Client: My target is a DUF7229 domain-containing protein from Mycobacteriaceae: MSTNLITQITGLEPTYSVREAAVLLGRSYSWLDQRLRHGEFVQVDGTILQPLRSPGRYRYLTFRMVIDIAACCYRRRWYSFDQLNSVFHVLAVAAYRDAGDHGTPARDLLKQLSSRMAAIGCEDALSTAPPTVRK

The starting binder is a nanobody: QVQLQESGGGLVQAGGSLRLSCTYSGQIFFILLSGWFRQAPGKERETVATIWSGGGTTQYADAVKGRFTISRDNAKDTVYLEMNSLKPEDTAVYYCASLSFLSGGPLSRNWGQGTQVTVSS

In silico complex, binder last:
């Protein structure tokens, strides 16, 4: 049934220019551009993440690709754990803001983000909350 | 602004079972991570179990593995902790917590008020 999801995803998944993605990742355009051009985002399965191209040869990245870049930055130790958490917070806000509406598309993006956080072991997100004083 | 309400605590004999529920009220848009924590008198609060919305990945404290099960009801915004083979050392106040998006609001961390679980010998 991925055909129905593809139609829904194509119309609803946010995309970002390389410049916009760099802002989400807390990096400069040139930093991200160079690493994309040099194939430096090697995924867990060994594949190299490459941006998509529009008919006008404009490069863009899907929300999922930006998640994968952030995860790669952590694996490469370009991010500390605190930096990764900050970027994931930014991406969670972006999923809510950029999905076109706050219905099912935003929920699907947050689910994707949550799955990646779980795979990295970011369960400390609850444990890093400020101590509650209401006990 | 989210209110979490625990229920299902009480007094039970060693070897018994309890099912805790955590119901979220207020305007939740999406729950990324939920968890159960406990605090015995004079001890620090400790993680019991967590569950992620994506993929349903669960984690458990070593002391409760095989005896406790965390689960979610996708339809009800409710998280459960099924506690079996209870021991006196499980006696504590149990808290639920979440990392969630509120409708129209920010990502926030919320904690419940706690429910007492007492396991007698």
């Amino acid at each position: 049934m991925s055909t129905n999801l593809i139609t829904q995803i194509t119309g609803l998944e946010p995309t970002y220019s390389v410049r916009e993605a760099a802002v989400l990742l807390g990096r400069s355009y040139s930093w991200l551009d160079q690493r994309l051009r040099h194939g430096e985002f090697v995924q867990v399965d060994g594949t190299i993440l490459q941006p998509l191209r529009s008919p006008g040869r404009y490069r863009y990245l899907t929300f999922r690709m930006v998640i994968d870049i952030a995860a790669c930055c952590y694996r490469r130790r370009w991010y500390s754990f605190d930096q990764l958490n900050s970027v994931f917070h930014v991406l969670a806000v972006a999923a809510y803001r950029d999905a076109g509406d706050h219905g099912t598309p935003a929920r699907d993006l947050l689910k994707q983000l949550s799955s990646r956080m779980a795979a990295i072991g970011c369960e400390d997100a609850l444990s890093t909350a400020p101590p509650t004083v209401r006990k | 602004q989210v209110q979490l309400q625990e229920s299902g605590g009480g007094l039970v004999q060693a070897g018994g079972s309890l099912r805790l529920s955590c119901t979220y009220s207020g305007q939740i848009f999406f729950i990324l991570l939920s968890g159960w924590f406990r605090q015995a008198p004079g001890k620090e609060r400790e993680t019991v179990a967590t569950i992620w919305s994506g993929g349903g990945t669960t984690q458990y404290a070593d002391a409760v593995k095989g005896r406790f099960t965390i689960s979610r009801d996708n339809a009800k915004d409710t998280v459960y902790l099924e506690m079996n083979s209870l021991k006196p050392e499980d006696t504590a106040v149990y808290y639920c917590a979440s990392l969630s998006f509120l409708s129209g609001g920010p990502l926030s961390r919320n904690w419940g008020q706690g429910t007492q679980v007492t396991v007698s010998s």

Where do they meet?

Consultant: On a largely helical surface. Numbering each chain sequentially, the binder's CDR1 lies against target Arg107 and Leu110, CDR2 covers target Ser114 to Glu123, and CDR3 reaches target His89, Tyr96 and Ala125. All structures and binding effects here are computed, not measured.

Client: Round 1 makes F29I, L107K and R109Y. Binder Phe29 touches target residues including Tyr96 and Arg107, Leu107 meets target His89, and Arg109 hydrogen-bonds to the target's Ala125 backbone. Is this an upgrade?

Consultant: No, a predicted downgrade. The binder cannot be placed reliably, so no single mutation can be blamed.

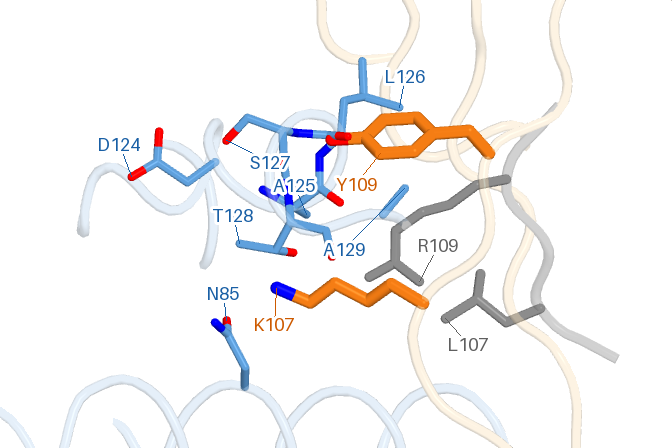
R109Y and L107K overlaid on the earlier pose near target Asn85 and Ala125, with old side chains gray, new ones orange and target residues blue. Here and below, any dashes link polar atoms that lie close in one sampled model; the discussion ignores those that don't recur across predictions.

Client: Round 2 makes S53G, G54D and P106R. Ser53 and Gly54 hydrogen-bond to target Ser114, while CDR3's Pro106 has no steady contact. Does the hold weaken?

Consultant: No, the predicted hold is firmer, and this becomes the baseline. Gly53 only grazes the target, Asp54 rests against target Ser114 and Ser115, and Arg106 finds no steady partner. Aspartate may suit those polar serines, but its effect isn't isolated.

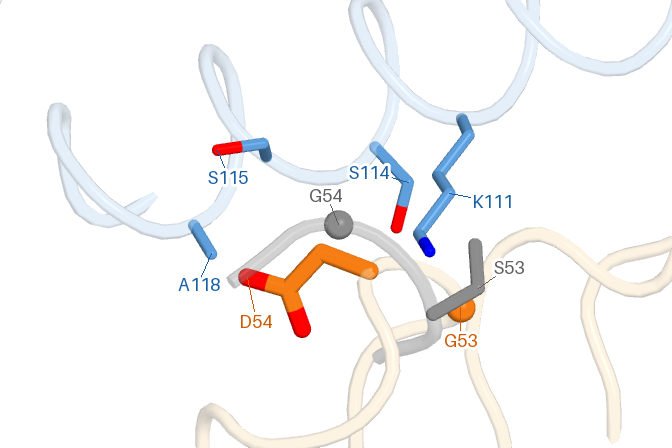
G54D and S53G near target Ser114 and Ser115.

Client: Round 3 makes G55D in CDR2, where Gly55 has no lasting contact. What happens to affinity?

Consultant: It is predicted to fall sharply. No dependable placement emerges, so contacts cannot explain why.

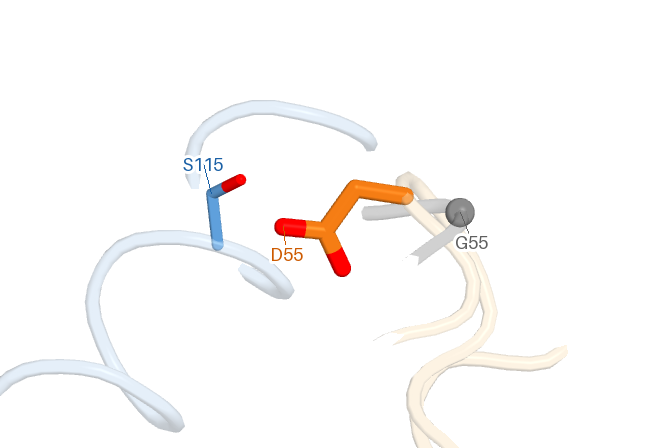
G55D near target Ser115.

Client: Round 4 makes Q59R, G104S and G105Y. Gln59 grazes target Glu123, and neither CDR3 glycine has a steady partner. Evaluate the effect.

Consultant: Predicted affinity increases, and all three are kept. Arg59 forms a salt bridge with target Glu123. Ser104 brushes target His89, while Tyr105 hydrogen-bonds to that histidine through the backbone and leans on target Ala92. Charge pairing and added aromatic surface may both help.

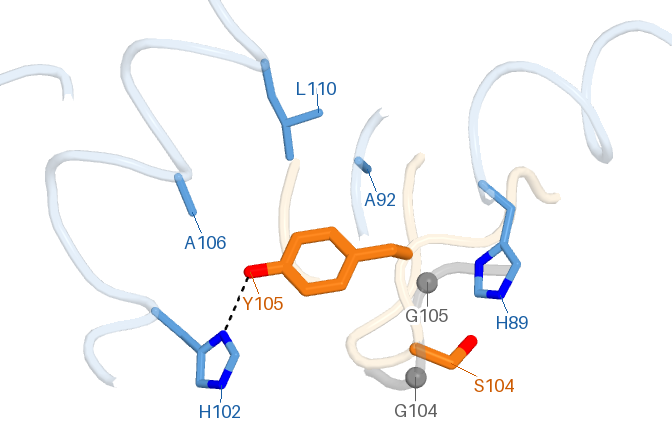
G105Y and G104S near target His89 and Ala92.

Client: Round 5 makes G55L, L99R and F101G. Gly55 brushes target Lys111, Leu99 meets target Phe81, and Phe101 sits against target Phe88, Leu110 and Leu113. An upgrade?

Consultant: No, a large predicted downgrade, with no trustworthy placement. Adding a charge and removing a ring at these hydrophobic CDR3 contacts is probably costly.

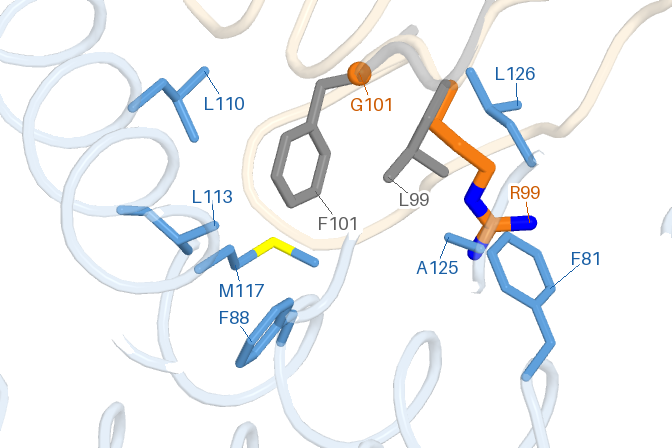
L99R and F101G overlaid on the earlier pose near target Phe81, Phe88 and Leu113.

Client: Round 6 tries G55D on the current baseline, where Gly55 brushes target Lys111. Does it loosen the hold?

Consultant: No, the modelled hold tightens, and Asp55 is kept. It only grazes target Ala118, and binder Phe29 and Trp52 lose some contacts, so the gain is unexplained. The reversal from round 3 suggests that it depends on the mutations added in round 4.

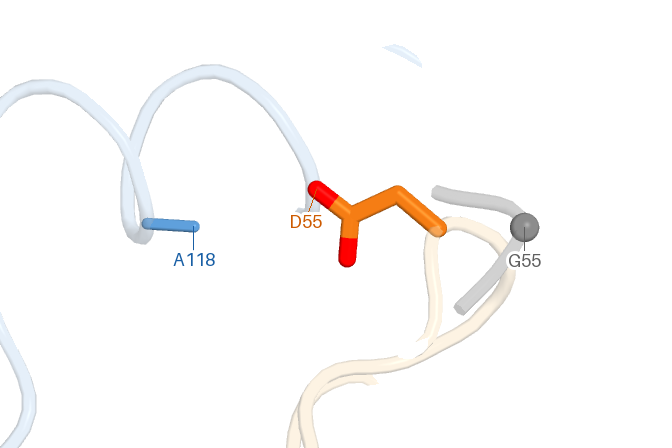
G55D near target Ala118.

Client: Round 7 makes L32M, D54G and R106P. CDR1's Leu32 contacts target Leu113 and Ser114, Asp54 now skims target Lys111 and Ser114, and Arg106 meets target His89. What does that do to affinity?

Consultant: It greatly reduces predicted affinity. Met32 adds target Leu110, Gly54 hydrogen-bonds to target Ser114, and Pro106 grazes target Tyr96. But the binder shifts, and its Leu99, Phe101 and Tyr105 lose contacts, which may outweigh the gains.

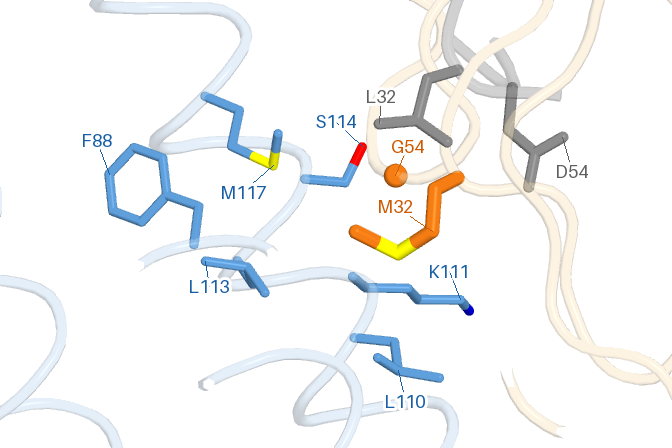
L32M and D54G near target Leu110, Leu113 and Ser114.

Client: Round 8 makes F30Y, D54V and Y105G. Phe30 lies against target Leu110, Lys111 and Leu113, Asp54 skims target Ser114, and Tyr105 engages target His89, Ala92 and Tyr96. How do you assess it?

Consultant: Computed affinity decreases greatly, and the binding position is uncertain. Losing the tyrosine ring is one plausible cause.

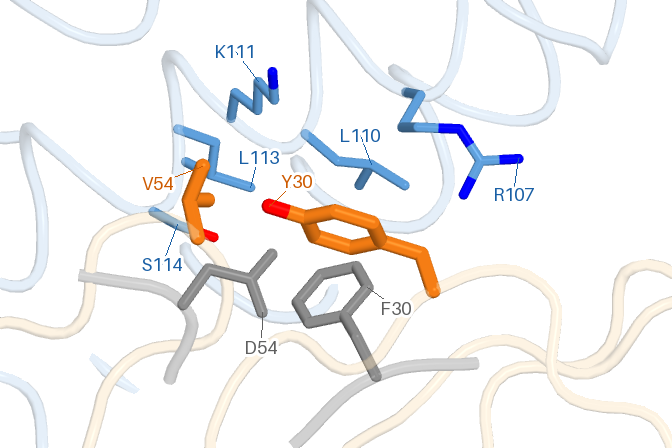
F30Y and D54V near target Leu110, Lys111 and Ser114.

Client: Round 9 makes L32F, D54G and R109Q. Leu32 and Asp54 both adjoin target Ser114, and Arg109 meets target Phe81 and Ala125. Is that an upgrade?

Consultant: No, a steep downgrade in the prediction. Phe32 reaches more of the target, Gly54 hydrogen-bonds to target Ser114, and Gln109 keeps the bond to target Ala125. Yet Leu99, Phe101 and Tyr105 in the binder lose the same contacts as in round 7. Both rounds include D54G, making it a suspect.

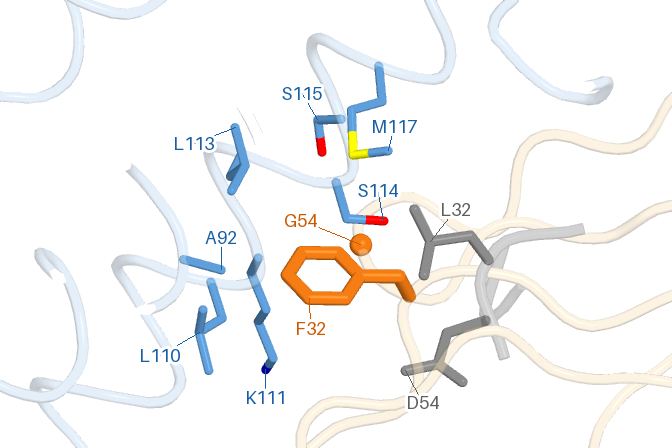
L32F and D54G near target Leu113, Ser114 and Met117.

Client: Round 10 makes R109K alone. Arg109 rests on target Phe81 and bonds to the target's Ala125 backbone. Is the hold reduced?

Consultant: Yes, the predicted hold is reduced. Lys109 keeps both contacts and adds a hydrogen bond to target Thr128, so contacts don't explain the loss. Positive charge alone seems insufficient.

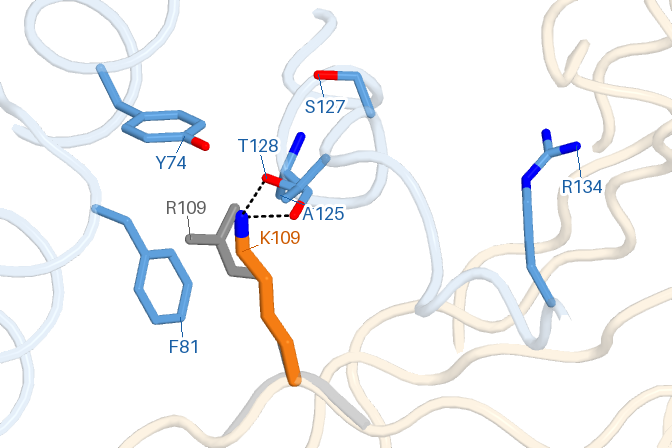
R109K near target Phe81, Ala125 and Thr128.

Client: Round 11 makes L33V and Y105R. CDR1's Leu33 touches target Glu123 and Leu126, and Tyr105 engages target His89, Ala92 and Tyr96. Where does affinity go?

Consultant: Far down, by prediction. The binder shifts, with Val33 retaining only target Leu126 and Arg105 only target Tyr96. A shorter branch and a flexible, charged chain probably fill these sites less well.

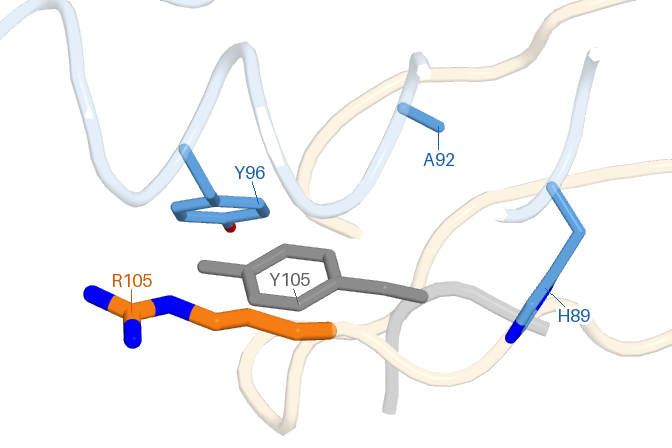
Y105R near target His89, Ala92 and Tyr96.

Client: Round 12 makes L33Y and Y105W, starting from those same contacts. Evaluate that pair.

Consultant: Expected affinity decreases sharply. Trp105 keeps tyrosine's partners, while Tyr33 leaves target Glu123 and hydrogen-bonds to the target backbone at Ala125 and Leu126. The contacts show no clear cause, though the extra bulk may fit poorly.

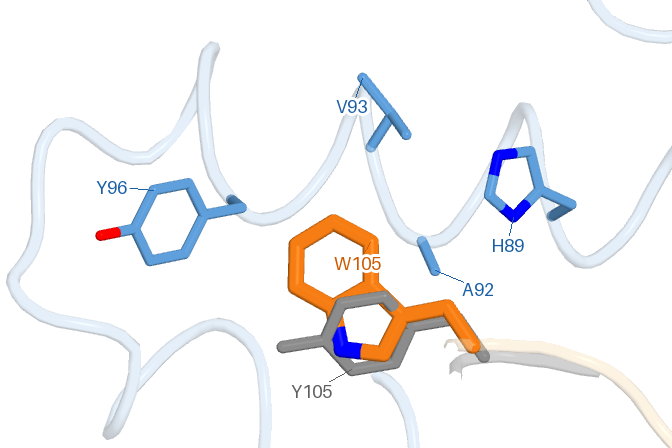
Y105W near target His89, Ala92 and Tyr96.

Client: Round 13 makes F29N, L32F and Y105E. Phe29 touches target Arg107 and Leu110, Leu32 meets target Leu113 and Ser114, and Tyr105 covers target Ala92 and Tyr96. Is this a step up?

Consultant: No, a long predicted step down, without a reliable placement. Replacing two aromatic residues with smaller polar ones likely sacrifices hydrophobic contact.

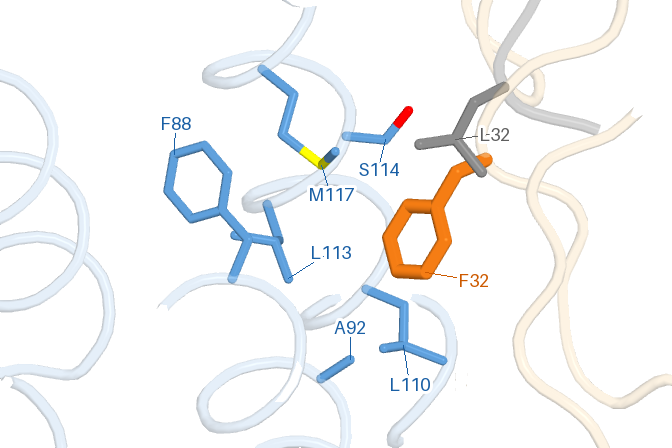
L32F near target Leu110, Leu113 and Ser114.

Client: Round 14 makes F30W, L32V and Y105S. Phe30 and Leu32 share target Leu113, and Tyr105 again covers target Ala92 and Tyr96. Does the grip suffer?

Consultant: Yes, the modelled grip is much weaker. The placement is unresolved, so a mismatch in side-chain size is only a guess.

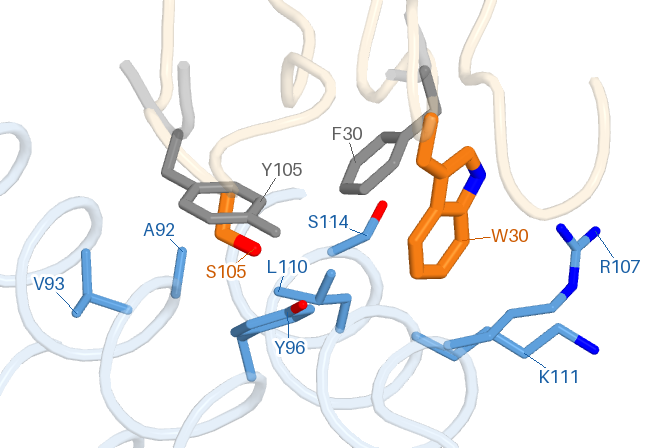
F30W and Y105S near target Tyr96, Leu110 and Lys111.

Client: Round 15 makes R109I, replacing the arginine that contacts target Phe81 and Ala125. What does it do to affinity?

Consultant: It reduces predicted affinity. Ile109 still touches target Phe81, but its side chain cannot hydrogen-bond to target Ala125. Since lysine keeps that bond and also falls short, arginine's reach or flat guanidinium group may matter.

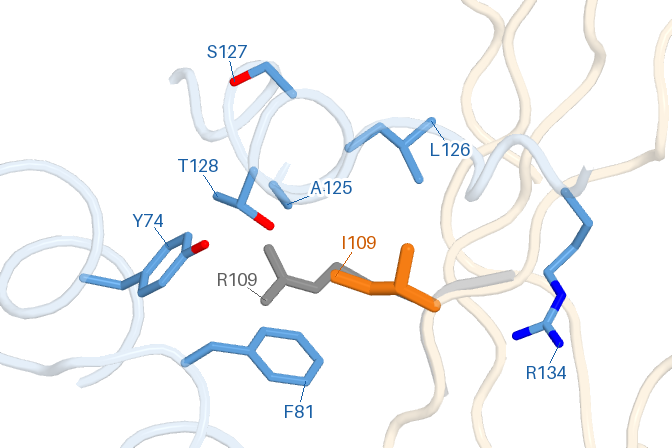
R109I near target Phe81 and Ala125.

Client: Round 16 makes W52V. CDR2's Trp52 spans target Met117, Ala118, Cys122 and Glu123. What is your evaluation?

Consultant: Computed affinity decreases. Val52 reaches only target Ala118, suggesting that this patch needs a broad ring.

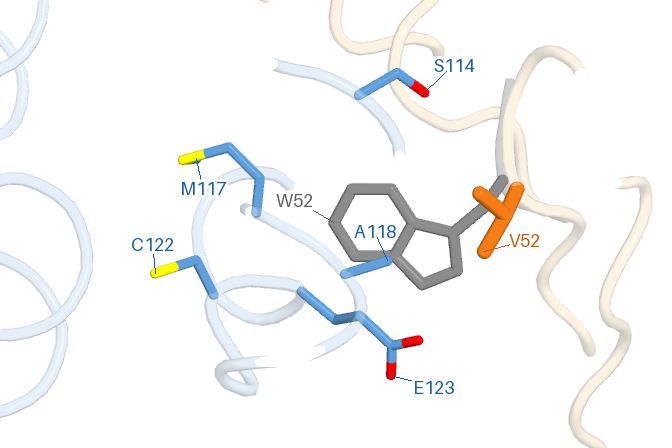
W52V near target Met117, Ala118, Cys122 and Glu123.

Client: Round 17 makes F30W, W52L and R106Q. Phe30 contacts target Leu110, Lys111 and Leu113, Trp52 spans that same patch, and Arg106 meets target His89. An upgrade?

Consultant: No, a major predicted downgrade. Trp30 retains only target Lys111, Leu52 only target Ala118, and Gln106 just brushes target Asn85 and His89. Thinner contact across all three loops probably adds up.

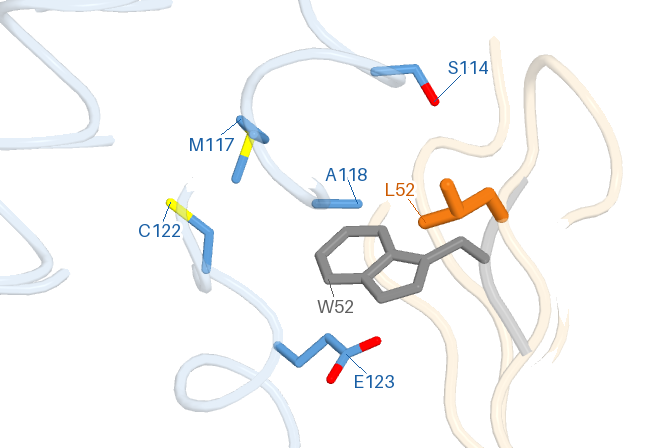
W52L near target Met117 and Ala118.

Client: Round 18 makes S100D and S103R in CDR3, where neither serine steadily touches the target. Does the hold slacken?

Consultant: No, it is predicted to become firmer, and both are kept. Neither new residue has a steady target partner, though binder Gly53 gains a backbone hydrogen bond to target Ser114. An indirect effect on loop shape is possible.

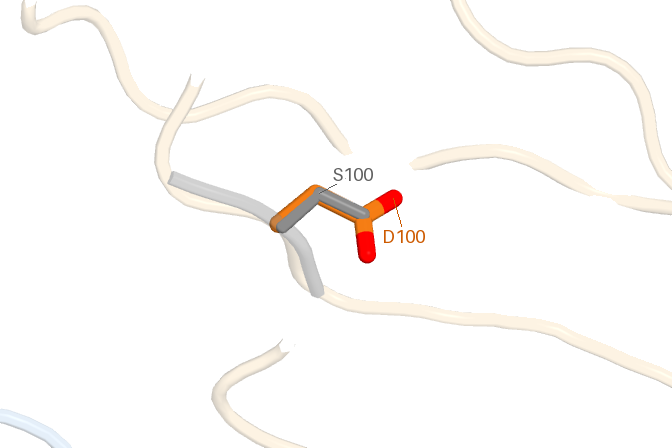
S100D, with no target residue close enough to draw.

Client: Which design comes out best overall?

Consultant: The one carrying S53G, G54D, G55D, Q59R, S100D, S103R, G104S, G105Y and P106R, predicted to be far better than the start, with a confidently modelled interface: QVQLQESGGGLVQAGGSLRLSCTYSGQIFFILLSGWFRQAPGKERETVATIWGDDGTTRYADAVKGRFTISRDNAKDTVYLEMNSLKPEDTAVYYCASLDFLRSYRLSRNWGQGTQVTVSS

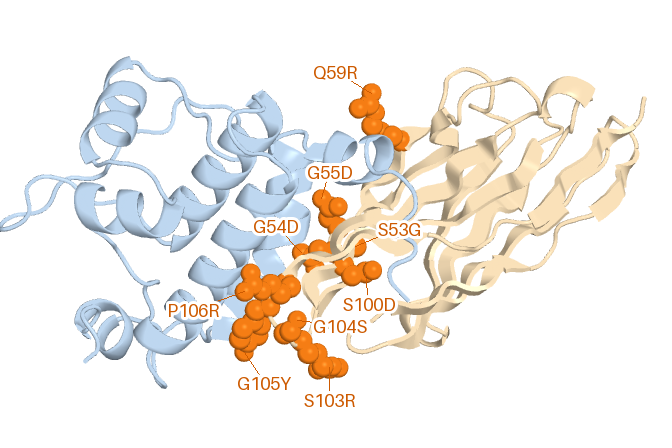
The whole final complex, with the target pale blue, the binder pale orange and side chains that differ from the start as orange spheres.

Client: What does this target want from a binder?

Consultant: The predictions favor hydrophobic coverage of its helices. In CDR3, that means Leu99 and Leu107 against target Phe81, Phe101 against target Phe88 and Leu113, and Tyr105 against target Ala92 and Tyr96. In CDR1, it means Phe29 and Phe30 around target Arg107, Leu32 at target Ser114, and Leu33 on target Leu126.

Single mutations give the clearest support to the binder's broad Trp52 ring, its Arg109 and, in the right context, Asp55. Grouped mutations support Arg59 opposite target Glu123, Gly53 and Asp54 beside target Ser114, and Arg106 by target His89.

The predictions disfavor shrinking binder Trp52 or swapping Arg109 for lysine or isoleucine. They also disfavor combinations that resize the hydrophobic contact residues or make them charged, even when new contacts appear.